Minibinder design against an HxlR-type protein from Halobacteriales

The target is an HxlR-type helix-turn-helix domain-containing protein from Halobacteriales, and the sequence here may be just one domain of it. The site is mostly helical, lies mainly on the N-terminal and C-terminal stretches, and mixes hydrophobic with acidic side chains. All structures and binding outcomes are computed, and none has been measured.

Target sequence: MHSAVDEVVCPKRSLEILDYLSEHDESNFSTIEDAVPTSSDVVTERLETLQEYGLVEREERSSRNVRYSLTQDGETFLTHLEEVDEFLQNSRGD

Starting binder, 87 residues: MLFGSLRSFLKRLIRKLRRVDPELAEKLQDLYNEYTGGDDDDDDDDDDDDDGDDDTNKELFRAFVELIAENNPELGALFEALIDAIS

Substitutions are always in the binder. Each variant is made from the running best, initially the starting binder, and compared with it.

1. F61I changes a helix 3 phenylalanine that rests on target V5, V9 and C10. In predicted binding, the advantage goes to the running best by a large margin. The variant cannot be placed reliably on the target. A shorter, branched side chain probably cannot cover this nonpolar patch as the flat ring does.

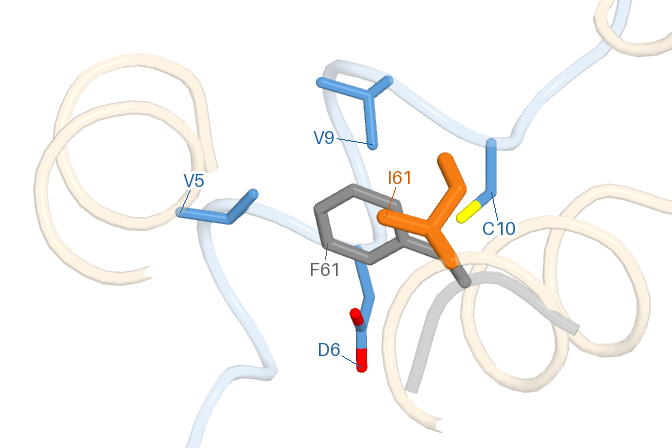
F61I, overlaid on the earlier design's pose, near target V5, D6, V9 and C10, with the old side chain gray, the new one orange and target residues blue. In every panel, a dashed line is a polar contact in that particular model; the text goes by what most predictions agree on, which may be fewer bonds.

2. I86V shortens a residue near the binder's C-terminus that lies against target A4, V8, Y53, L55 and F77. Predicted affinity is maintained, and the running best stays. Valine touches target A4, V5 and F77, while binder L78 and A81 pick up target E83 and H80. These gains may offset its shorter reach.

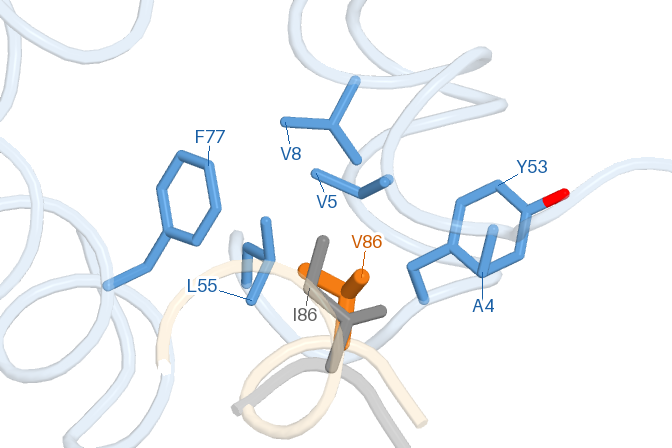
I86V with target A4, V5, V8, Y53, L55 and F77.

3. L17Y/L78V replaces a helix 1 leucine touching target L88 and a helix 4 leucine touching target V84 and F87. The pair leaves a much weaker binder in the prediction. No dependable pose emerges. Tyrosine may crowd the packing or valine may fall short of the target, but their effects cannot be separated.

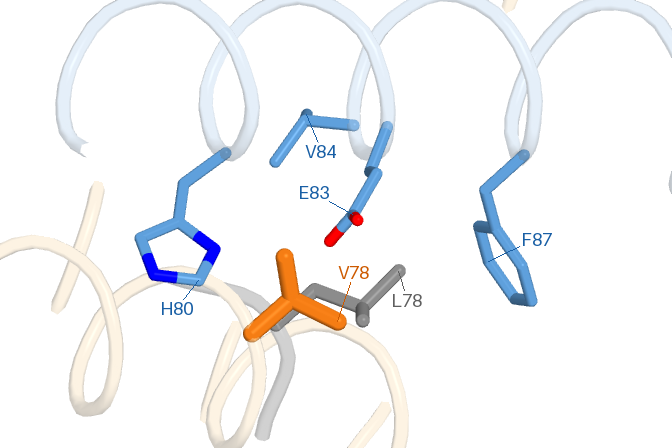
L78V with target H80, E83, V84 and F87.

4. R12L/E74A removes a salt bridge from helix 1 to target D85 and a helix 4 side chain resting on target F87. This weakens predicted affinity. The binding mode becomes uncertain. Leucine cannot pair with a carboxylate and alanine offers little surface to a ring, so either could be responsible.

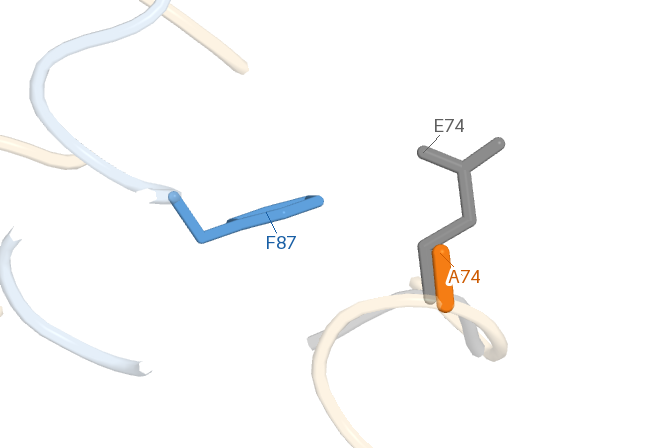
E74A with target F87.

5. D54Y/L82I alters helices 3 and 4. Binder D54 touches target P11, hydrogen bonds to the K12 backbone and forms a salt bridge with R46, while binder L82 contacts target F77, H80 and L81. The predicted advantage goes to the variant, which becomes the running best. Y54 lies along target E7, C10 and P11 and hydrogen bonds to E7, and I82 keeps the leucine's partners. Binder D50 now pairs with target R46, binder D53 with target K12, and binder A85 reaches target F77. The ring plausibly adds buried surface while other aspartates serve the basic residues, though neither substitution is tested alone.

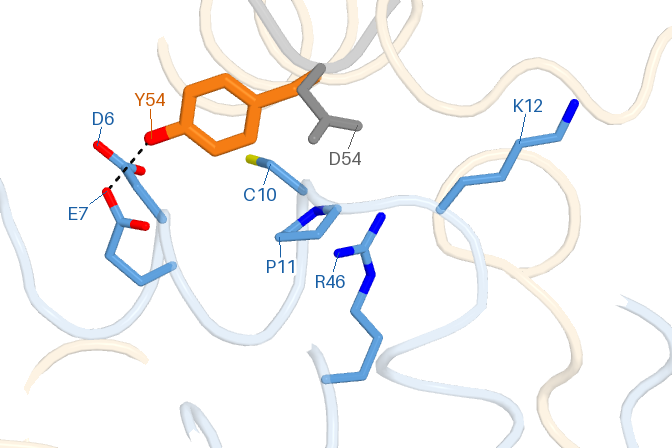
D54Y with target D6, E7, C10, P11, K12 and R46.

6. K16R exchanges a helix 1 lysine that forms a salt bridge with target D85 and leans on target L88. Modelled affinity is maintained, and the running best is unchanged. Arginine keeps both interactions, presumably because it too carries a positive charge on a long stem.

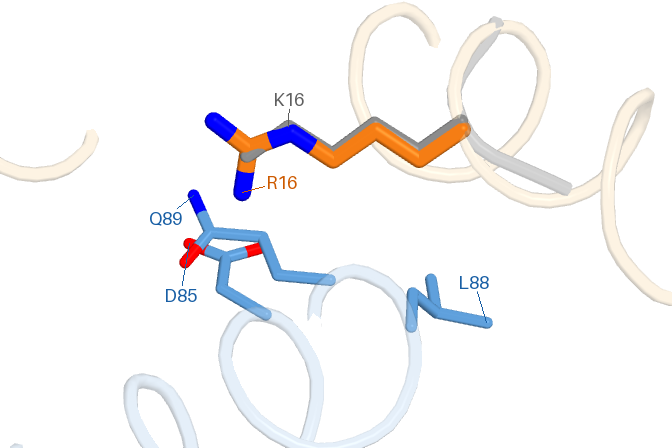
K16R with target D85, L88 and Q89.

7. S5E replaces a serine in the binder's N-terminal loop that only grazes target L15 and E16. It leaves a weaker predicted binder. Glutamate touches target K12, but binder G4 loses its backbone hydrogen bond to target D19, and binder L2 leaves target E23. Added negative charge near target E16 and D19 may push the loop away.

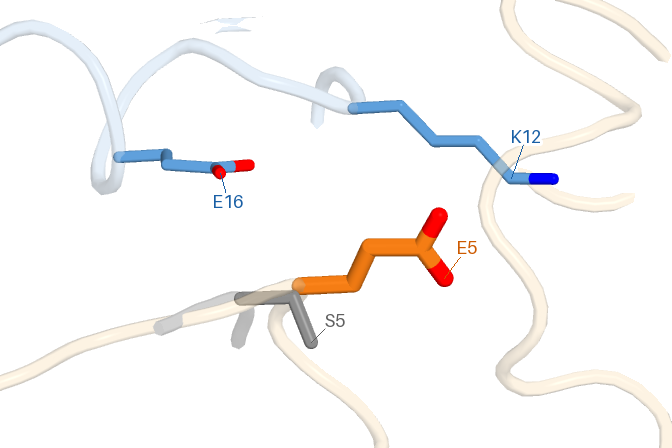
S5E with target K12 and E16.

8. M1H/R19K changes the first residue, which contacts target L78 and E82, and a helix 1 arginine close to the like charge of target R92. Predicted affinity stays as it is, and the pair is not kept. Binder H1 makes backbone hydrogen bonds to target D19 and E23, while the bond from binder G4 to D19 is lost. K19 touches target R92 and remains positive. The terminus appears to trade one set of contacts for a comparable one.

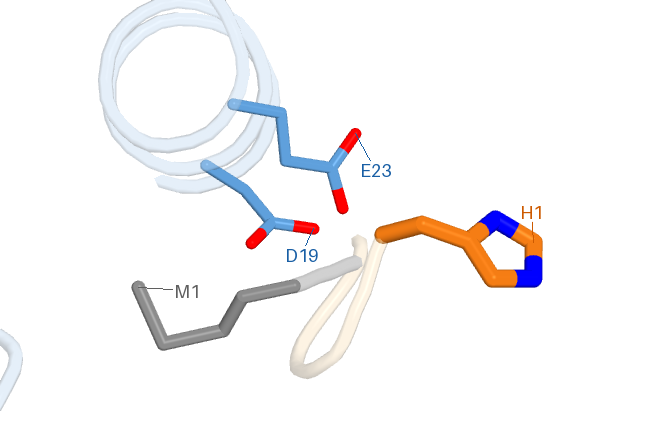
M1H with target D19 and E23, the old binder overlaid on the new pose.

9. F3R/Y54D replaces both a phenylalanine and a tyrosine. Binder F3 sits on target D19, L78, L81 and E82, with a backbone hydrogen bond to D19, and binder Y54 covers target E7, C10 and P11. The computed advantage is with the running best. R3 forms a salt bridge with target E23 but gives up the ring's contacts. D54 touches target P11 and bonds to the K12 backbone, without regaining R46. Lost aromatic packing is a likely cause, at either position or both.

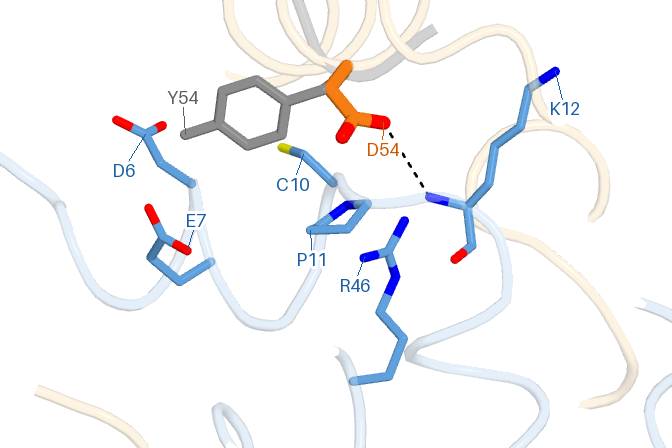
Y54D with target D6, E7, C10, P11, K12 and R46.

10. M1A trims the methionine that contacts target L78 and E82. Predicted affinity is maintained, so the running best stands. Alanine instead makes backbone hydrogen bonds to target D19 and S22. Together with the histidine result, this suggests that the first side chain contributes little.

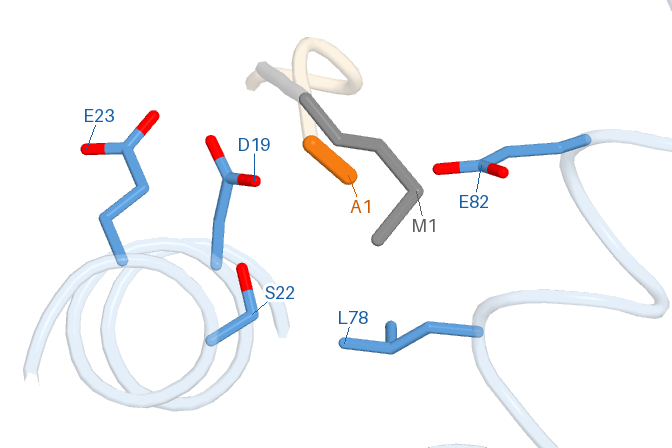
M1A with target D19, S22, E23, L78 and E82.

11. I86V returns, now on the D54Y/L82I background, where the isoleucine touches target A4, V5, V8, Y53, L55 and F77. It leaves a stronger predicted binder and is carried forward. Valine keeps all these partners except L55, and binder L2 gains a backbone hydrogen bond to target D19. Unlike in variant 2, valine still reaches target V8 and Y53. The nearby I82 may change how the end of the binder seats, so the value of a substitution seems to depend on its background.

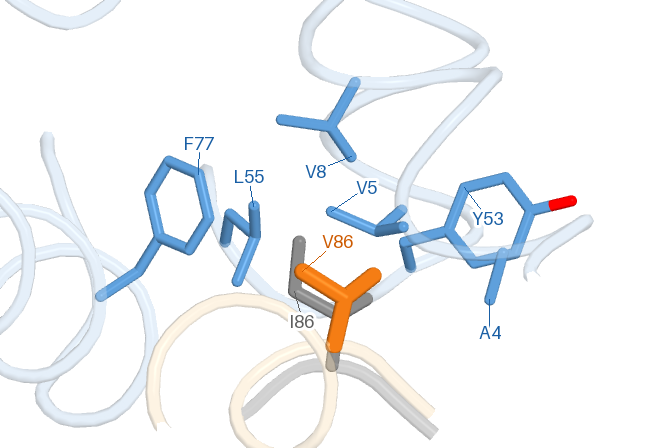
I86V with target A4, V5, V8, Y53, L55 and F77.

12. L2K/L6W changes a loop leucine whose backbone hydrogen bonds to target D19 and E23, and a helix 1 leucine touching target V9. This greatly weakens predicted affinity. Binder K2 keeps only the D19 bond. W6 still touches target V9, but binder F61 no longer does. The bulky indole may displace F61, which would fit that position's sensitivity in variant 1, although the lysine may share the blame.

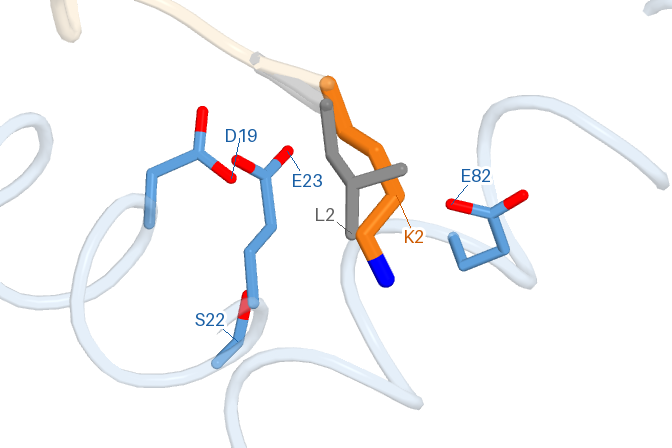
L2K with target D19, S22, E23 and E82.

13. L13V/A81N alters a helix 1 leucine on target L88 and a helix 4 alanine on target H80. In predicted binding the variant has the advantage, and it becomes the running best. Both new residues keep the same partners. Binder K16 gains a hydrogen bond to target Q89, while binder V20 leaves target L88 and binder F61 leaves target V5. Helix 1 may settle a little differently, but the contacts do not clearly explain the gain or assign it to either substitution.

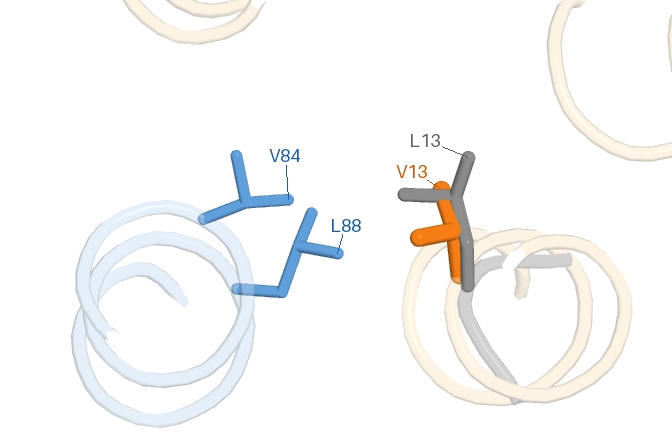
L13V with target V84 and L88.

14. E74W/F79I changes helix 4 residues that rest on target F87 and V84, respectively. Predicted affinity worsens. Despite its size, tryptophan hardly meets F87, while isoleucine still touches V84. The indole may fit poorly, or the binder may miss the bulk of F79.

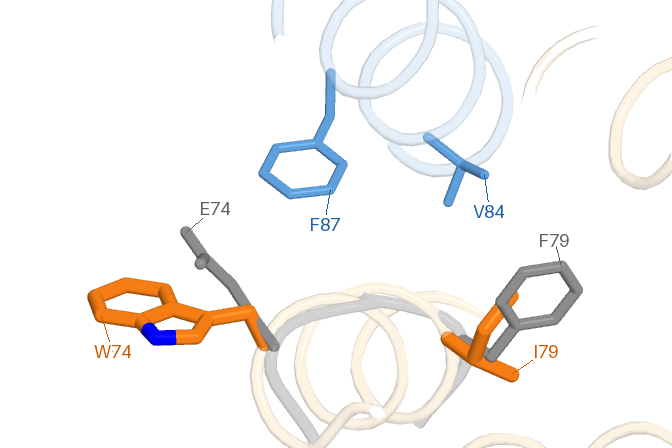
E74W and F79I with target V84 and F87.

15. G52D adds a charge at a helix 3 position with no lasting target contact. It leaves an equally good binder in the prediction and is not kept. Aspartate finds no steady partner either, which probably explains the tie.

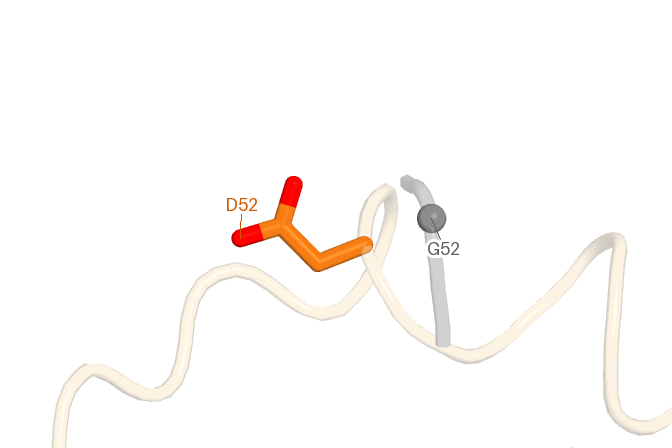
G52D, with no target residue near enough to draw.

16. V20I enlarges a helix 1 valine touching target S91 and R92. Expected affinity stays as it is, and so does the running best. Isoleucine touches target L88 and S91, apparently exchanging one contact at the interface edge for another of similar worth.

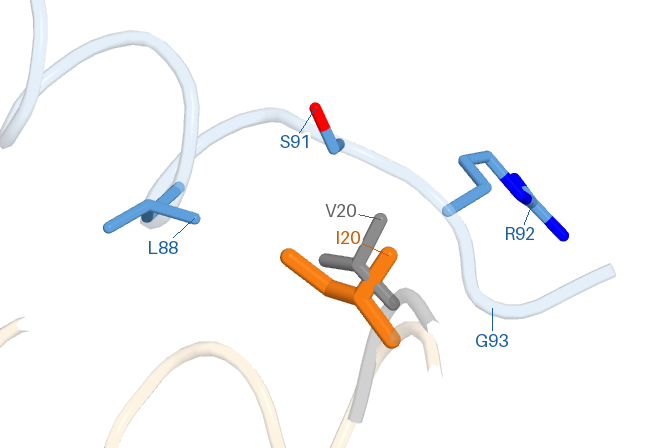
V20I with target L88, S91, R92 and G93.

17. S5G/L17F replaces the serine skimming target L15 and E16 and the leucine on target L88. The predicted advantage lies with the running best. Both positions keep their partners, but hydrogen bonds from binder G4 to target D19 and from binder K16 to target Q89 disappear. Glycine may loosen the loop, or the ring may shift helix 1. An aromatic at 17 has now appeared in two losing pairs, though never alone.

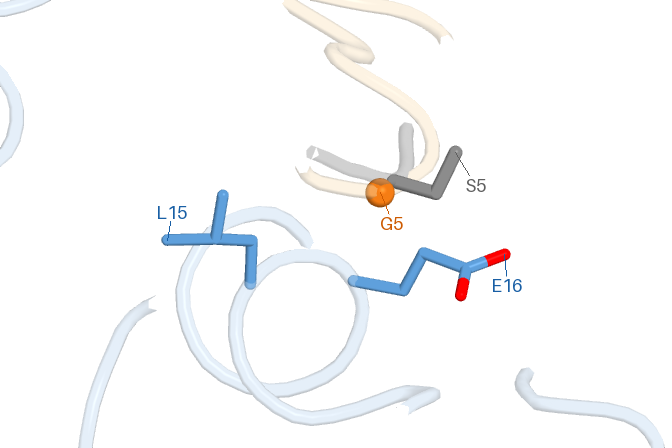
S5G with target L15 and E16.

18. K16R is tried again, with the lysine now hydrogen bonding to target Q89 as well as contacting target D85 and L88. Predicted affinity is maintained, and lysine stays. Arginine preserves the D85 salt bridge and L88 contact, and rests against Q89 without the hydrogen bond. Either long cation seems to serve.

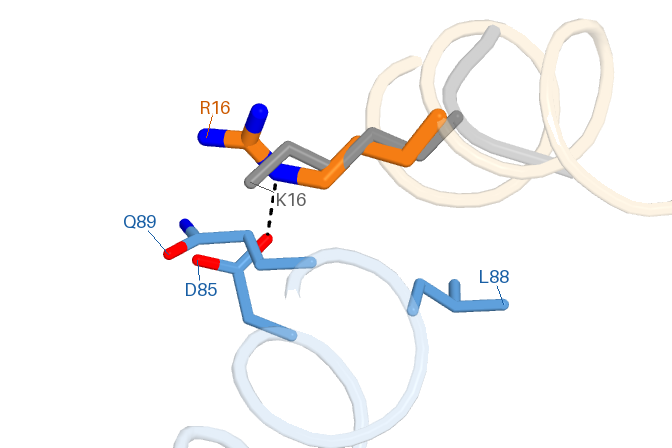
K16R with target D85, L88 and Q89.

19. G38A/K58R changes a loop glycine with no steady target contact and a helix 3 lysine touching target D6. The result is an equally good predicted binder, and the pair is not kept. A38 also lacks a stable partner, while R58 forms a salt bridge with target D6. The bridge may add little because binder R62 already pairs with that aspartate.

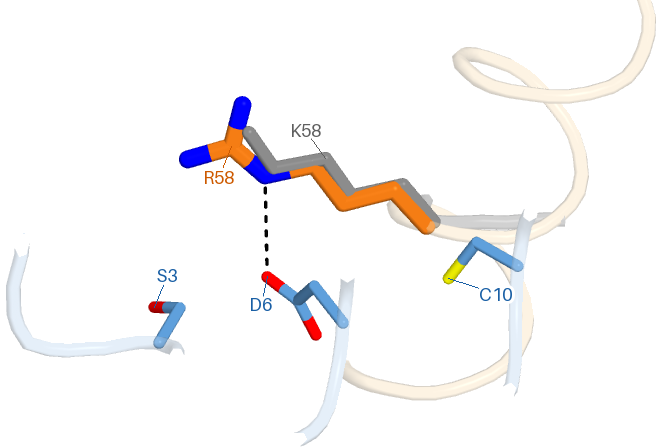
K58R with target S3, D6 and C10.

The overall best is variant 13, which carries L13V, D54Y, A81N, L82I and I86V. It has a confidently modelled interface and is predicted to bind far better than the starting binder.

Final sequence: MLFGSLRSFLKRVIRKLRRVDPELAEKLQDLYNEYTGGDDDDDDDDDDDDDGDYDTNKELFRAFVELIAENNPELGALFENIIDAVS

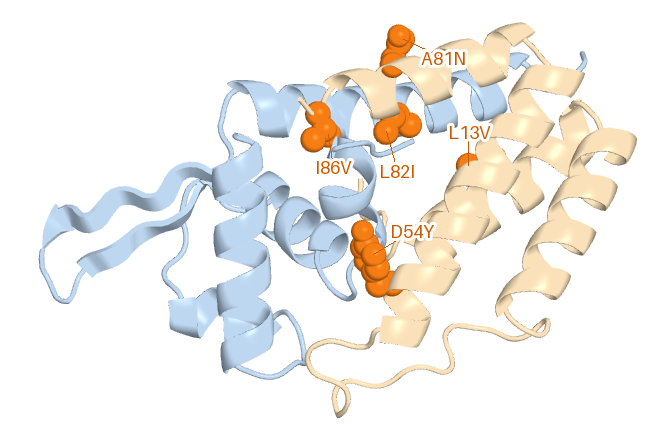
The final complex, with the target pale blue, the binder pale orange and side chains that differ from the start as orange spheres.

The predictions favor close-fitting hydrophobic side chains along the target's terminal helices. Binder F61 on target V9 has the most direct support. Binder V86 suits the patch formed by target A4, V5, V8, Y53 and F77, at least alongside Y54 and I82. The favored design also places binder F3 on target L81, Y54 along target E7, C10 and P11, I82 on target F77, H80 and L81, L78 and F79 on target V84, and the aliphatic V13 and L17 on target L88. Evidence for these comes from paired substitutions.

Around this core, the models favor keeping binder R12 and either lysine or arginine at 16 facing target D85, with the N-terminal backbone bonded to target D19. Binder positions 1, 19, 20, 38, 52 and 58 tolerate the changes tried. The predictions argue against isoleucine at binder position 61 and glutamate at 5. Less certainly, they disfavor bulky aromatics at 6, 17 and 74, and the loss of the rings at 3, 54 and 79.